The target, a bacterial WG repeat-containing protein or one domain of it: MLNEITLIMAKKDDLWGVINLKGETVVNFEFKEVTVHEDFDLIQVENESGVGFYDTNGKKLVPCSYKDSKRPFGYNHIPVLNEFWGLIDRNGNYIIKDNYLDIEGFINRNMIFLKNVEKKWGAVNVNLNLIIPFVYDDIRIVW

The starting design, a 93-residue minibinder: MSPVEKQRQQFKERLKKLIKRIREILKYIEEHGNGTKEEIEFLEEGEEILEEILSTISDPKMTDSEFKEYGFGSGEDYVAIKKRVREIIRRLN

In silico complex, binder last:
Amino acid sequence: MLNEITLIMAKKDDLWGVINLKGETVVNFEFKEVTVHEDFDLIQVENESGVGFYDTNGKKLVPCSYKDSKRPFGYNHIPVLNEFWGLIDRNGNYIIKDNYLDIEGFINRNMIFLKNVEKKWGAVNVNLNLIIPFVYDDIRIVW
Amino acid sequence: MSPVEKQRQQFKERLKKLIKRIREILKYIEEHGNGTKEEIEFLEEGEEILEEILSTISDPKMTDSEFKEYGFGSGEDYVAIKKRVREIIRRLN
């Protein structure tokens, strides 16, 4: 039998945690929600203080504080919401400061779409160079 | 170490681990005779792609800006290969 790492989201005493196939605890049972983003080795957690992140080894990466998150765009491209949307790396450092009404990633084209406070959409690359000017009222990305 | 340098080093470590994992799976398949032709070809091609990525990001001449762009696209390749590798392991077990 090949060794494998498979994570199980489990609820014990009305709180969510994460265990492995051996029944060992990876993330303690202390959250109202957990989501495993297996493709990015990332565990999203939520408590009364907000949303935070662990790695799949159970290491806390980002303490619970954000109002919301979206599915990561990459290993180091995690959308997070306070009052506004921004983008952080796995260590909680902002790549894009939380100044935007909305954010979408288009990973295979190296593009990050942003809705600014004037309700206009534009796009930057991962080096934050402007690719699409902020002039569009709406966008719909064809996947 | 800067955040970009840390990301680059972590990506190298992930690449090395997945390459090693693929080699272990290919050995397991050889010993048990239990892999499909499609699975073996995927694993072999995946190993080659990952080795090319690792070589590219290990080049000391690659700048942080170049790594950000290359790493974003090659990170997608890494994720896709890793996902299929996990599916193969689950079928073999």

The site consisted mostly of target loops. Binder Ile25, Tyr28 and Ile89 gathered around Leu2 at the target's N-terminus, while binder Lys82, Arg86 and Arg90 faced the target's acidic stretch from Glu38 to Asp41. Binder Tyr78 and Val79 lay against target Tyr75, and binder Phe72 reached target His77, Ile107 and Val126. Helices 1 and 3 of the binder supplied nearly all the contacts. Every structure and binding effect described here was computed rather than measured.

## Variant 1: position 7

Gln7Glu appeared to impair predicted binding to the target. Binder Gln7, in helix 1, had rested against target Asn76, and with glutamate the binder could not be placed reliably. The two side chains are similar in size, so the new charge may have been poorly accommodated in this starting arrangement.

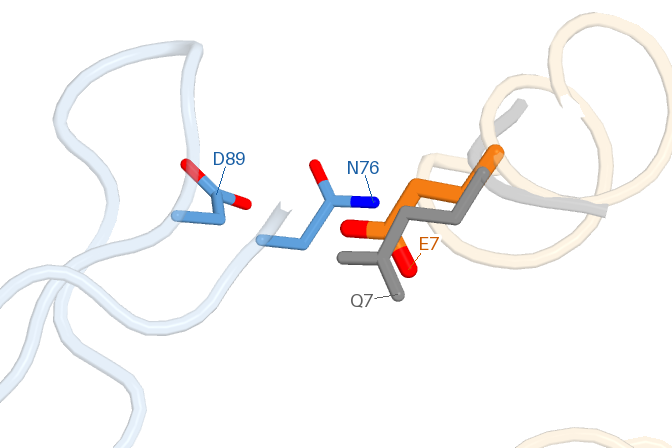
Gln7Glu near target Asn76 and Asp89, with the old side chain in gray, the new one in orange and target residues in blue. In every panel, a dashed line is a polar contact in that particular model; a bond that most other predictions lack is treated as absent in the text.

## Variant 2: positions 7 and 10

Gln7Glu/Gln10Tyr was computed to be unfavorable for binding. Binder Gln10 had no stable partner on the target, and putting an aromatic ring there did not rescue Gln7Glu. The geometry of the complex again remained uncertain.

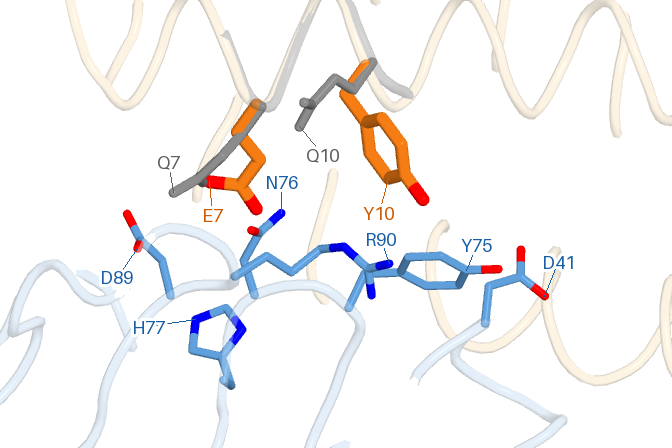
Gln7Glu/Gln10Tyr laid onto the earlier pose, near target Asp41, Tyr75, Asn76 and Arg90.

## Variant 3: position 79

Introduced into this binder, Val79Thr was a setback for predicted binding. Binder Val79, in helix 3, had sat against target Asp39, Phe40 and Tyr75. Threonine keeps the branched shape but trades a methyl for a hydroxyl, which probably suited the two aromatic rings less well. No dependable pose emerged.

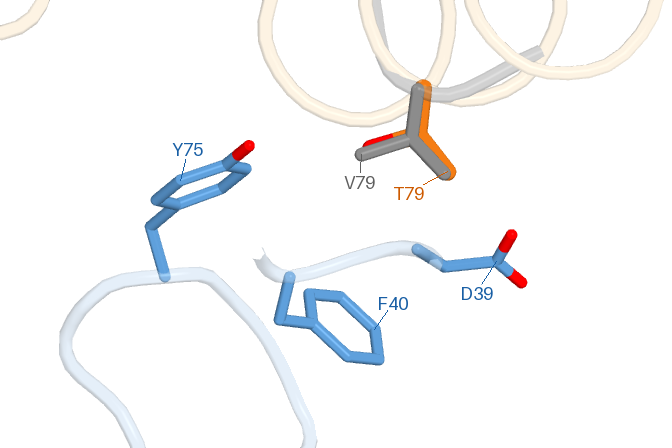
Val79Thr laid onto the earlier pose, with target Asp39, Phe40 and Tyr75.

## Variant 4: position 89

Ile89Asn appeared to impair modelled binding severely. Binder Ile89, late in helix 3, had made a hydrophobic contact with target Leu2. A polar amide is a poor partner for leucine, which may explain why the complex became ill defined.

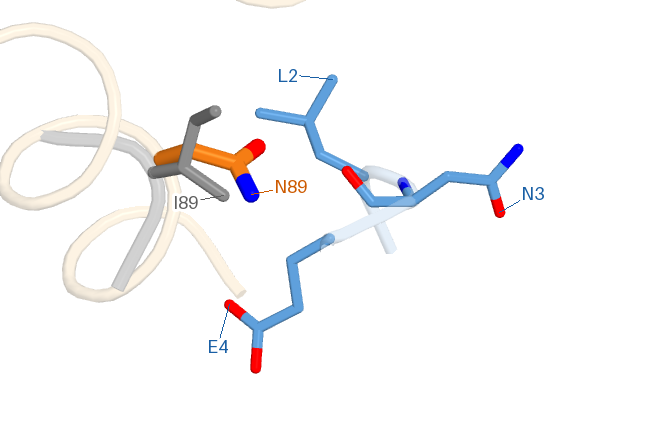
Ile89Asn laid onto the earlier pose, with target Leu2, Asn3 and Glu4.

## Variant 5: positions 10 and 25

Gln10Tyr/Ile25Val was highly favorable for predicted binding and became the best design so far. Where glutamine had made no lasting contact, binder Tyr10 lay against target Asp55 and Asn57 and hydrogen-bonded to target Thr56, including its backbone. The smaller binder Val25 kept the contact with target Leu2.

The pose also shifted. Binder Phe11 met target Tyr75, binder Glu13 hydrogen-bonded to target Asn57, and binder Arg14 moved from target Tyr75 to Asp41. Binder Gln7 left target Asn76, and binder Ser65 lost its backbone hydrogen bond to target Asn127. Tyrosine, offering both a flat ring and a hydroxyl, plausibly suited this polar loop, but neither replacement was tested alone, and tyrosine had not sufficed alongside Gln7Glu.

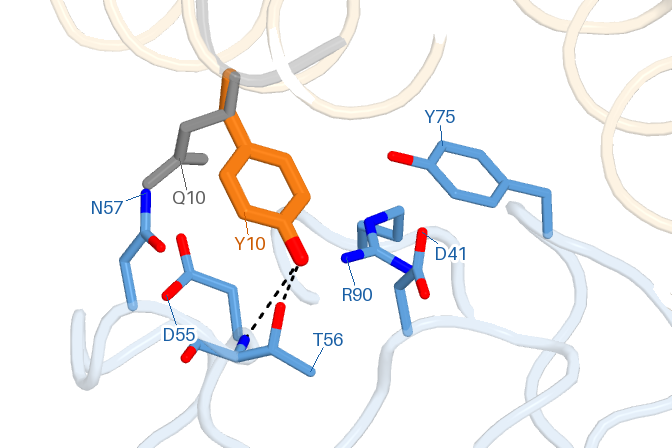
Gln10Tyr with the old binder laid onto the new pose, near target Asp41, Asp55, Thr56 and Asn57.

## Variant 6: positions 78 and 83

Introduced into the new design, Tyr78Leu/Lys83Arg was a major setback for computed binding. In helix 3, binder Tyr78 had contacted target Tyr75 and hydrogen-bonded to target Asp41, while binder Lys83 touched target Asp39. Arginine preserves the charge, so losing the tyrosine ring and hydroxyl seemed the likelier cause, although there was no trustworthy structure to check.

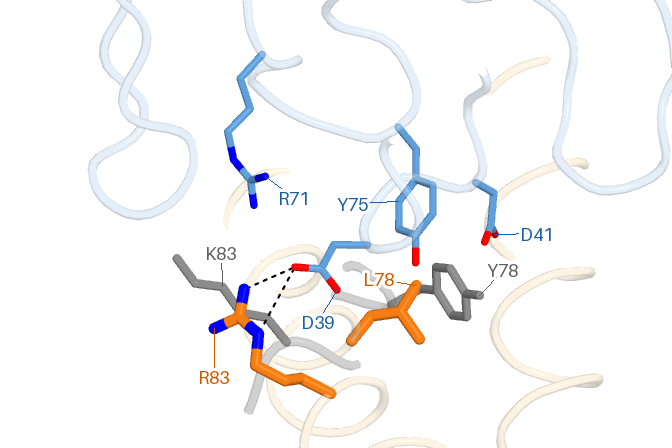
Tyr78Leu/Lys83Arg with target Asp39, Asp41, Arg71 and Tyr75.

## Variant 7: positions 25 and 86

Val25Leu/Arg86Met appeared to weaken predicted binding greatly, leaving the binder's placement unresolved. Methionine could not replace the salt bridge from binder Arg86 to target Asp39. Leucine may also have fitted target Leu2 less well than the beta-branched valine or isoleucine, and the two effects could not be separated.

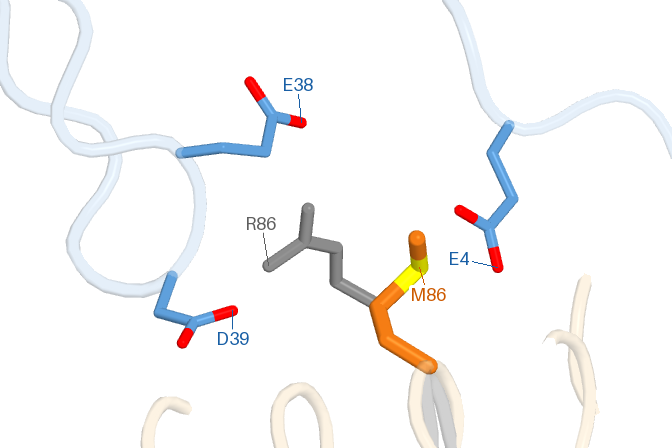
Arg86Met laid onto the earlier pose, with target Glu4, Glu38 and Asp39.

## Variant 8: position 20

Lys20Glu was favorable for modelled binding and was carried forward. Neither side chain at this helix 1 position engaged the target consistently. Elsewhere, binder Glu76 gained a contact with target His77, and binder Tyr10 lost one with target Asp41. These small differences did not explain the gain.

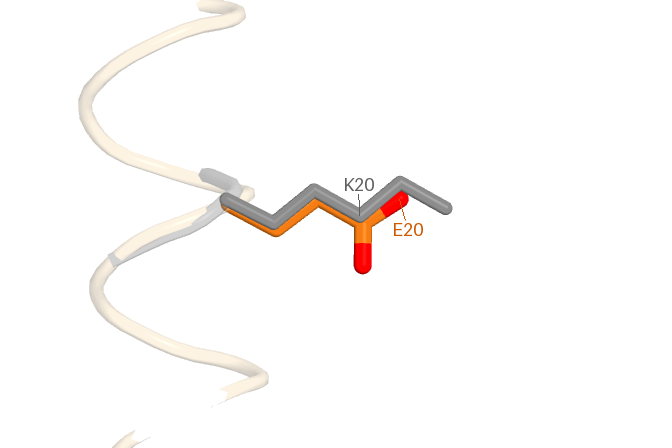
Lys20Glu, with no target residue close enough to be drawn.

## Variant 9: positions 10 and 21

In this binder, Tyr10Glu/Arg21Leu was a large setback for predicted binding, and no convincing complex formed. Binder Tyr10 had held the target's Asp55 to Asn57 loop, and binder Arg21 had hydrogen-bonded to the backbone of target Asn3. Glutamate may have been repelled by the loop's aspartate, and a leucine side chain cannot donate a hydrogen bond.

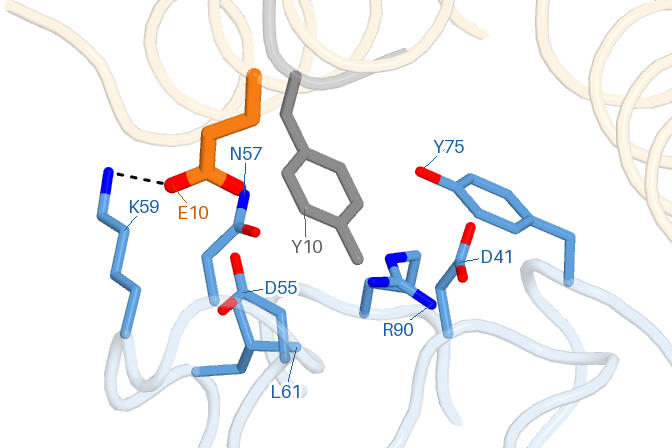
Tyr10Glu with target Asp41, Asp55, Asn57 and their neighbors.

## Variant 10: positions 79 and 80

Val79Thr/Ala80Pro appeared to impair computed binding badly. Threonine again put a hydroxyl where binder Val79 had met target Phe40 and Tyr75. Binder Ala80 had no regular target contact, but proline there could have distorted helix 3. The model was too uncertain to show either effect.

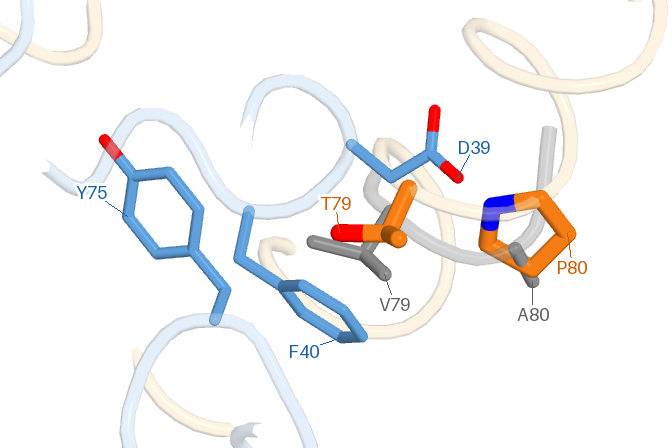
Val79Thr/Ala80Pro with target Asp39, Phe40 and Tyr75.

## Variant 11: positions 61 and 76

Lys61Glu/Glu76Ile was predicted to be very unfavorable for binding and gave no settled pose. Binder Lys61 lay in a loop without a steady target partner. Binder Glu76, by contrast, had touched target Gly74 and Ile107 and hydrogen-bonded to target His77 and the backbone of target Tyr75 and Asn76. An isoleucine side chain cannot make those bonds, so it was the stronger suspect.

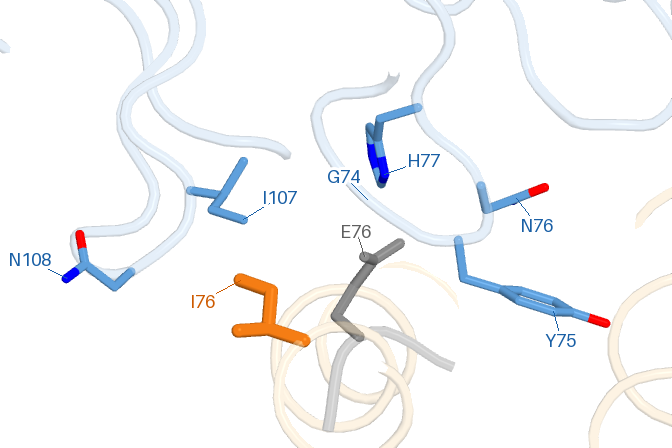
Glu76Ile with target Gly74, Tyr75, Asn76, His77 and Ile107.

## Variant 12: positions 89 and 92

Introduced together, Ile89Met/Leu92Val set predicted binding back sharply. Binder Ile89 had nestled against target Leu2 and Glu4, whereas binder Leu92 only grazed that leucine. Both replacements were hydrophobic, yet the binder lost its defined position, suggesting that side-chain shape or helix stability mattered at this end of helix 3.

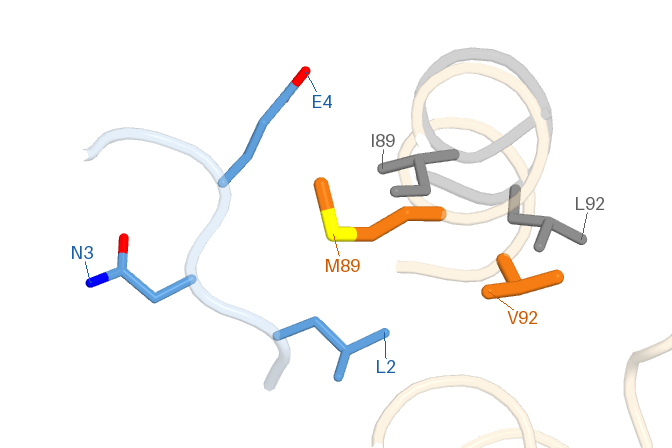
Ile89Met/Leu92Val with target Leu2, Asn3 and Glu4.

## Variant 13: positions 7 and 71

Gln7Glu/Gly71Leu appeared to improve predicted binding, and both replacements entered the best design so far. Binder Gly71 had only brushed target Asn76, whereas Leu71 packed against target Tyr75. Binder Phe72 gained target Val126 and left target Asn76 and Ile95.

Binder Glu7 kept the hydrogen bond to target Asn91 that glutamine had by then acquired. That changed setting may explain why a previously unfavorable replacement was now tolerated. Alternatively, the leucine's added hydrophobic contact may have outweighed a continuing cost.

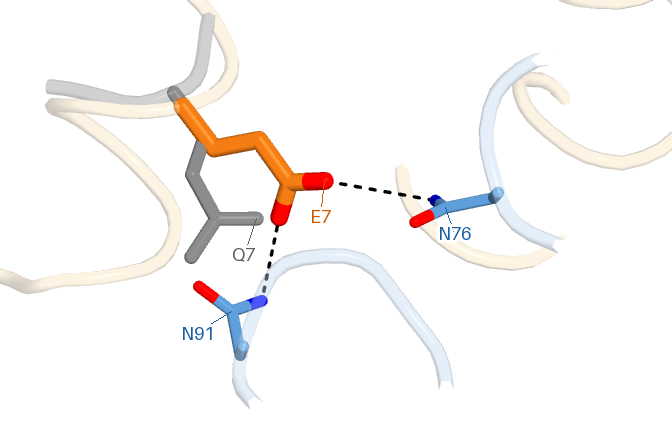
Gln7Glu with target Asn76 and Asn91.

## Variant 14: position 75

Gly75Arg was strongly unfavorable for computed binding. Binder Gly75 had made only glancing contact with target Tyr75, but it lay on the same face of helix 3 as binder Leu71 and Val79. There was probably no room for arginine, though the variant yielded no reliable structure to confirm a clash.

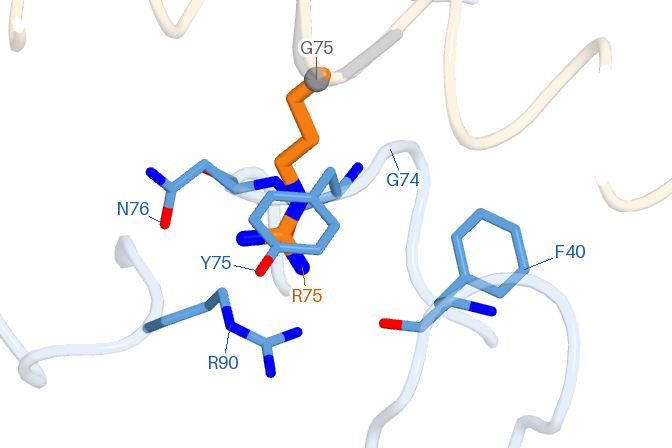
Gly75Arg laid onto the earlier pose, with target Phe40, Gly74, Tyr75, Asn76 and Arg90.

## Variant 15: positions 13 and 93

Introduced into this binder, Glu13Gln/Asn93Pro was about neutral for predicted binding and was not kept. Binder Gln13 preserved the hydrogen bond to target Asn57, suggesting that the charge was dispensable. At the binder's C-terminus, proline gave up the asparagine's contacts with target Met1 and Leu2, including a hydrogen bond to the backbone, with little apparent net cost.

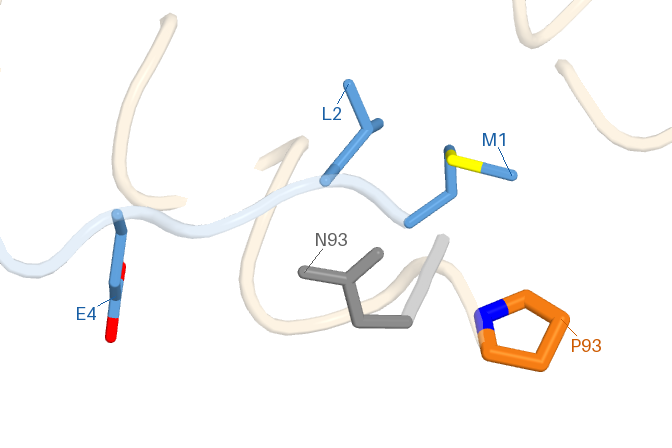
Asn93Pro with target Met1, Leu2 and Glu4.

## Variant 16: positions 11 and 68

Phe11Tyr/Lys68Arg appeared to impair modelled binding severely, and the docking became uncertain. Binder Phe11 had leaned on target Tyr75, while binder Lys68 no longer had a persistent target contact. The added hydroxyl may have been hard to accommodate, but the arginine could not be excluded as a cause.

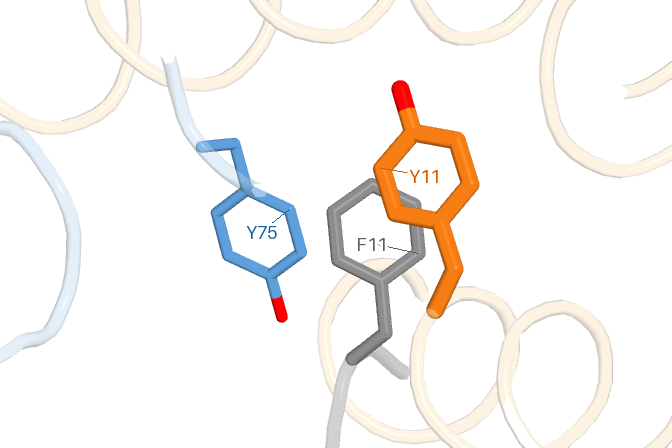
Phe11Tyr with target Tyr75.

## Variant 17: positions 72 and 83

Phe72Ile/Lys83Asn was very unfavorable for predicted binding, with no clear bound arrangement. Binder Phe72 had spanned target His77 and Val126, and binder Lys83 had lain against target Asp39. Isoleucine lacks the ring's reach, and asparagine is shorter than lysine and uncharged, so either could have contributed.

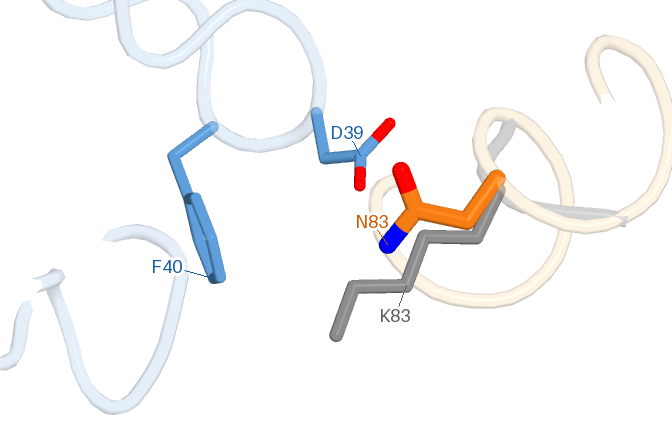
Lys83Asn laid onto the earlier pose, with target Asp39 and Phe40.

## Variant 18: positions 7 and 10

In this design, Glu7Val/Tyr10Gln was a major setback for computed binding. Binder Val7 lost the hydrogen bond to target Asn91. Binder Gln10 lost the tyrosine's hold on target Asp55, Thr56 and Asn57, and merely skimmed other residues. Binder Glu76 also left target Gly74, Ile107 and the Tyr75 backbone. New contacts, including a hydrogen bond from binder Arg14 to target Thr56, apparently did not compensate. This fitted an anchoring role for binder Tyr10 without isolating it.

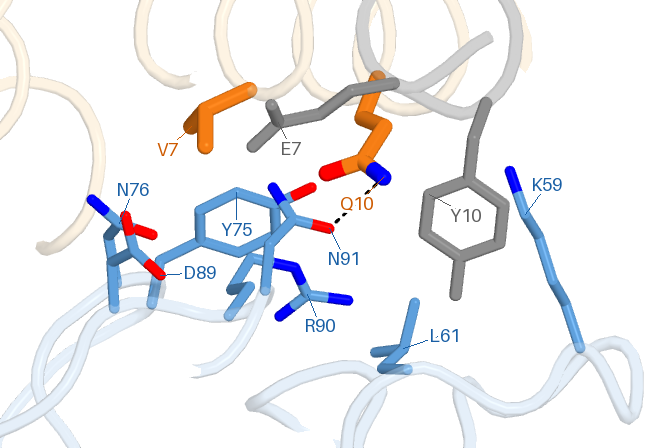
Glu7Val/Tyr10Gln with target Lys59, Tyr75, Asn76, Arg90 and Asn91.

## Variant 19: positions 11 and 68

Phe11Met/Lys68Arg appeared to weaken predicted binding greatly and produced no credible pose. Flexible methionine may have matched target Tyr75 less well than the flat ring of binder Phe11. However, both replacements of that phenylalanine came with Lys68Arg, which could equally have caused both losses.

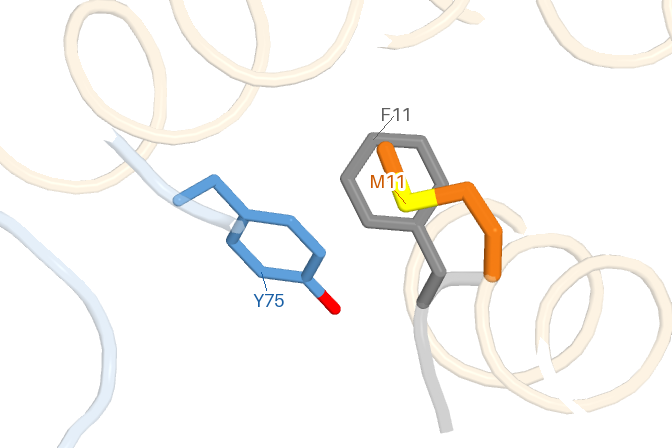
Phe11Met with target Tyr75.

## The resulting design

The best design overall came from variant 13 and carried Gln7Glu/Gln10Tyr/Lys20Glu/Ile25Val/Gly71Leu. It was predicted to bind far better than the start, with a confidently modelled interface.

Its sequence: MSPVEKERQYFKERLKKLIERIREVLKYIEEHGNGTKEEIEFLEEGEEILEEILSTISDPKMTDSEFKEYLFGSGEDYVAIKKRVREIIRRLN

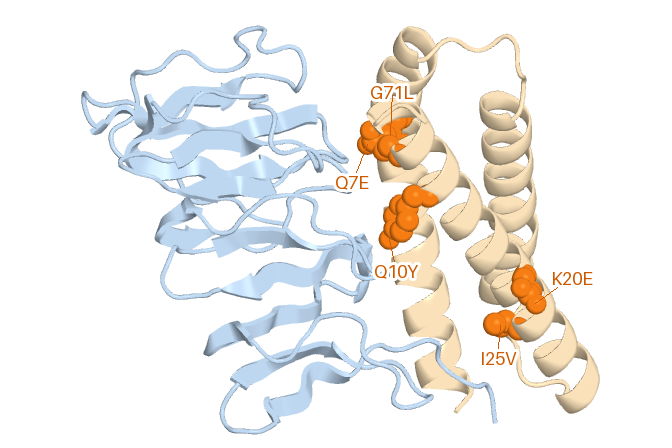
The whole final complex, with the target in pale blue, the binder in pale orange and side chains that differ from the start as orange spheres.

## What this target wants

The predictions favored nonpolar packing in two places. Binder Phe11, Leu71, Tyr78 and Val79 surrounded target Tyr75, with binder Phe72 alongside on target His77 and Val126. Binder Val25, Tyr28 and Ile89 covered target Leu2.

They also favored matched polar groups: binder Tyr10 on the target's Asp55 to Asn57 loop, binder Glu76 at the backbone of target Tyr75, and binder Arg21 at the backbone of target Asn3. The target's acidic stretch was met by positive charge from binder Arg14, Lys82, Lys83 and Arg86. Most of these preferences rested on modelled contacts or paired replacements, so individual contributions remained uncertain.

The clearest things to avoid, from single replacements, were polar side chains at binder positions 79 and 89 and a large, charged one in place of binder Gly75. Paired replacements also argued against proline within helix 3 and against removing the interface's aromatic rings. Binder positions 13 and 93 looked more forgiving, glutamate was favored over lysine at position 20, and glutamate at position 7 was accepted only in the shifted pose, together with Leu71.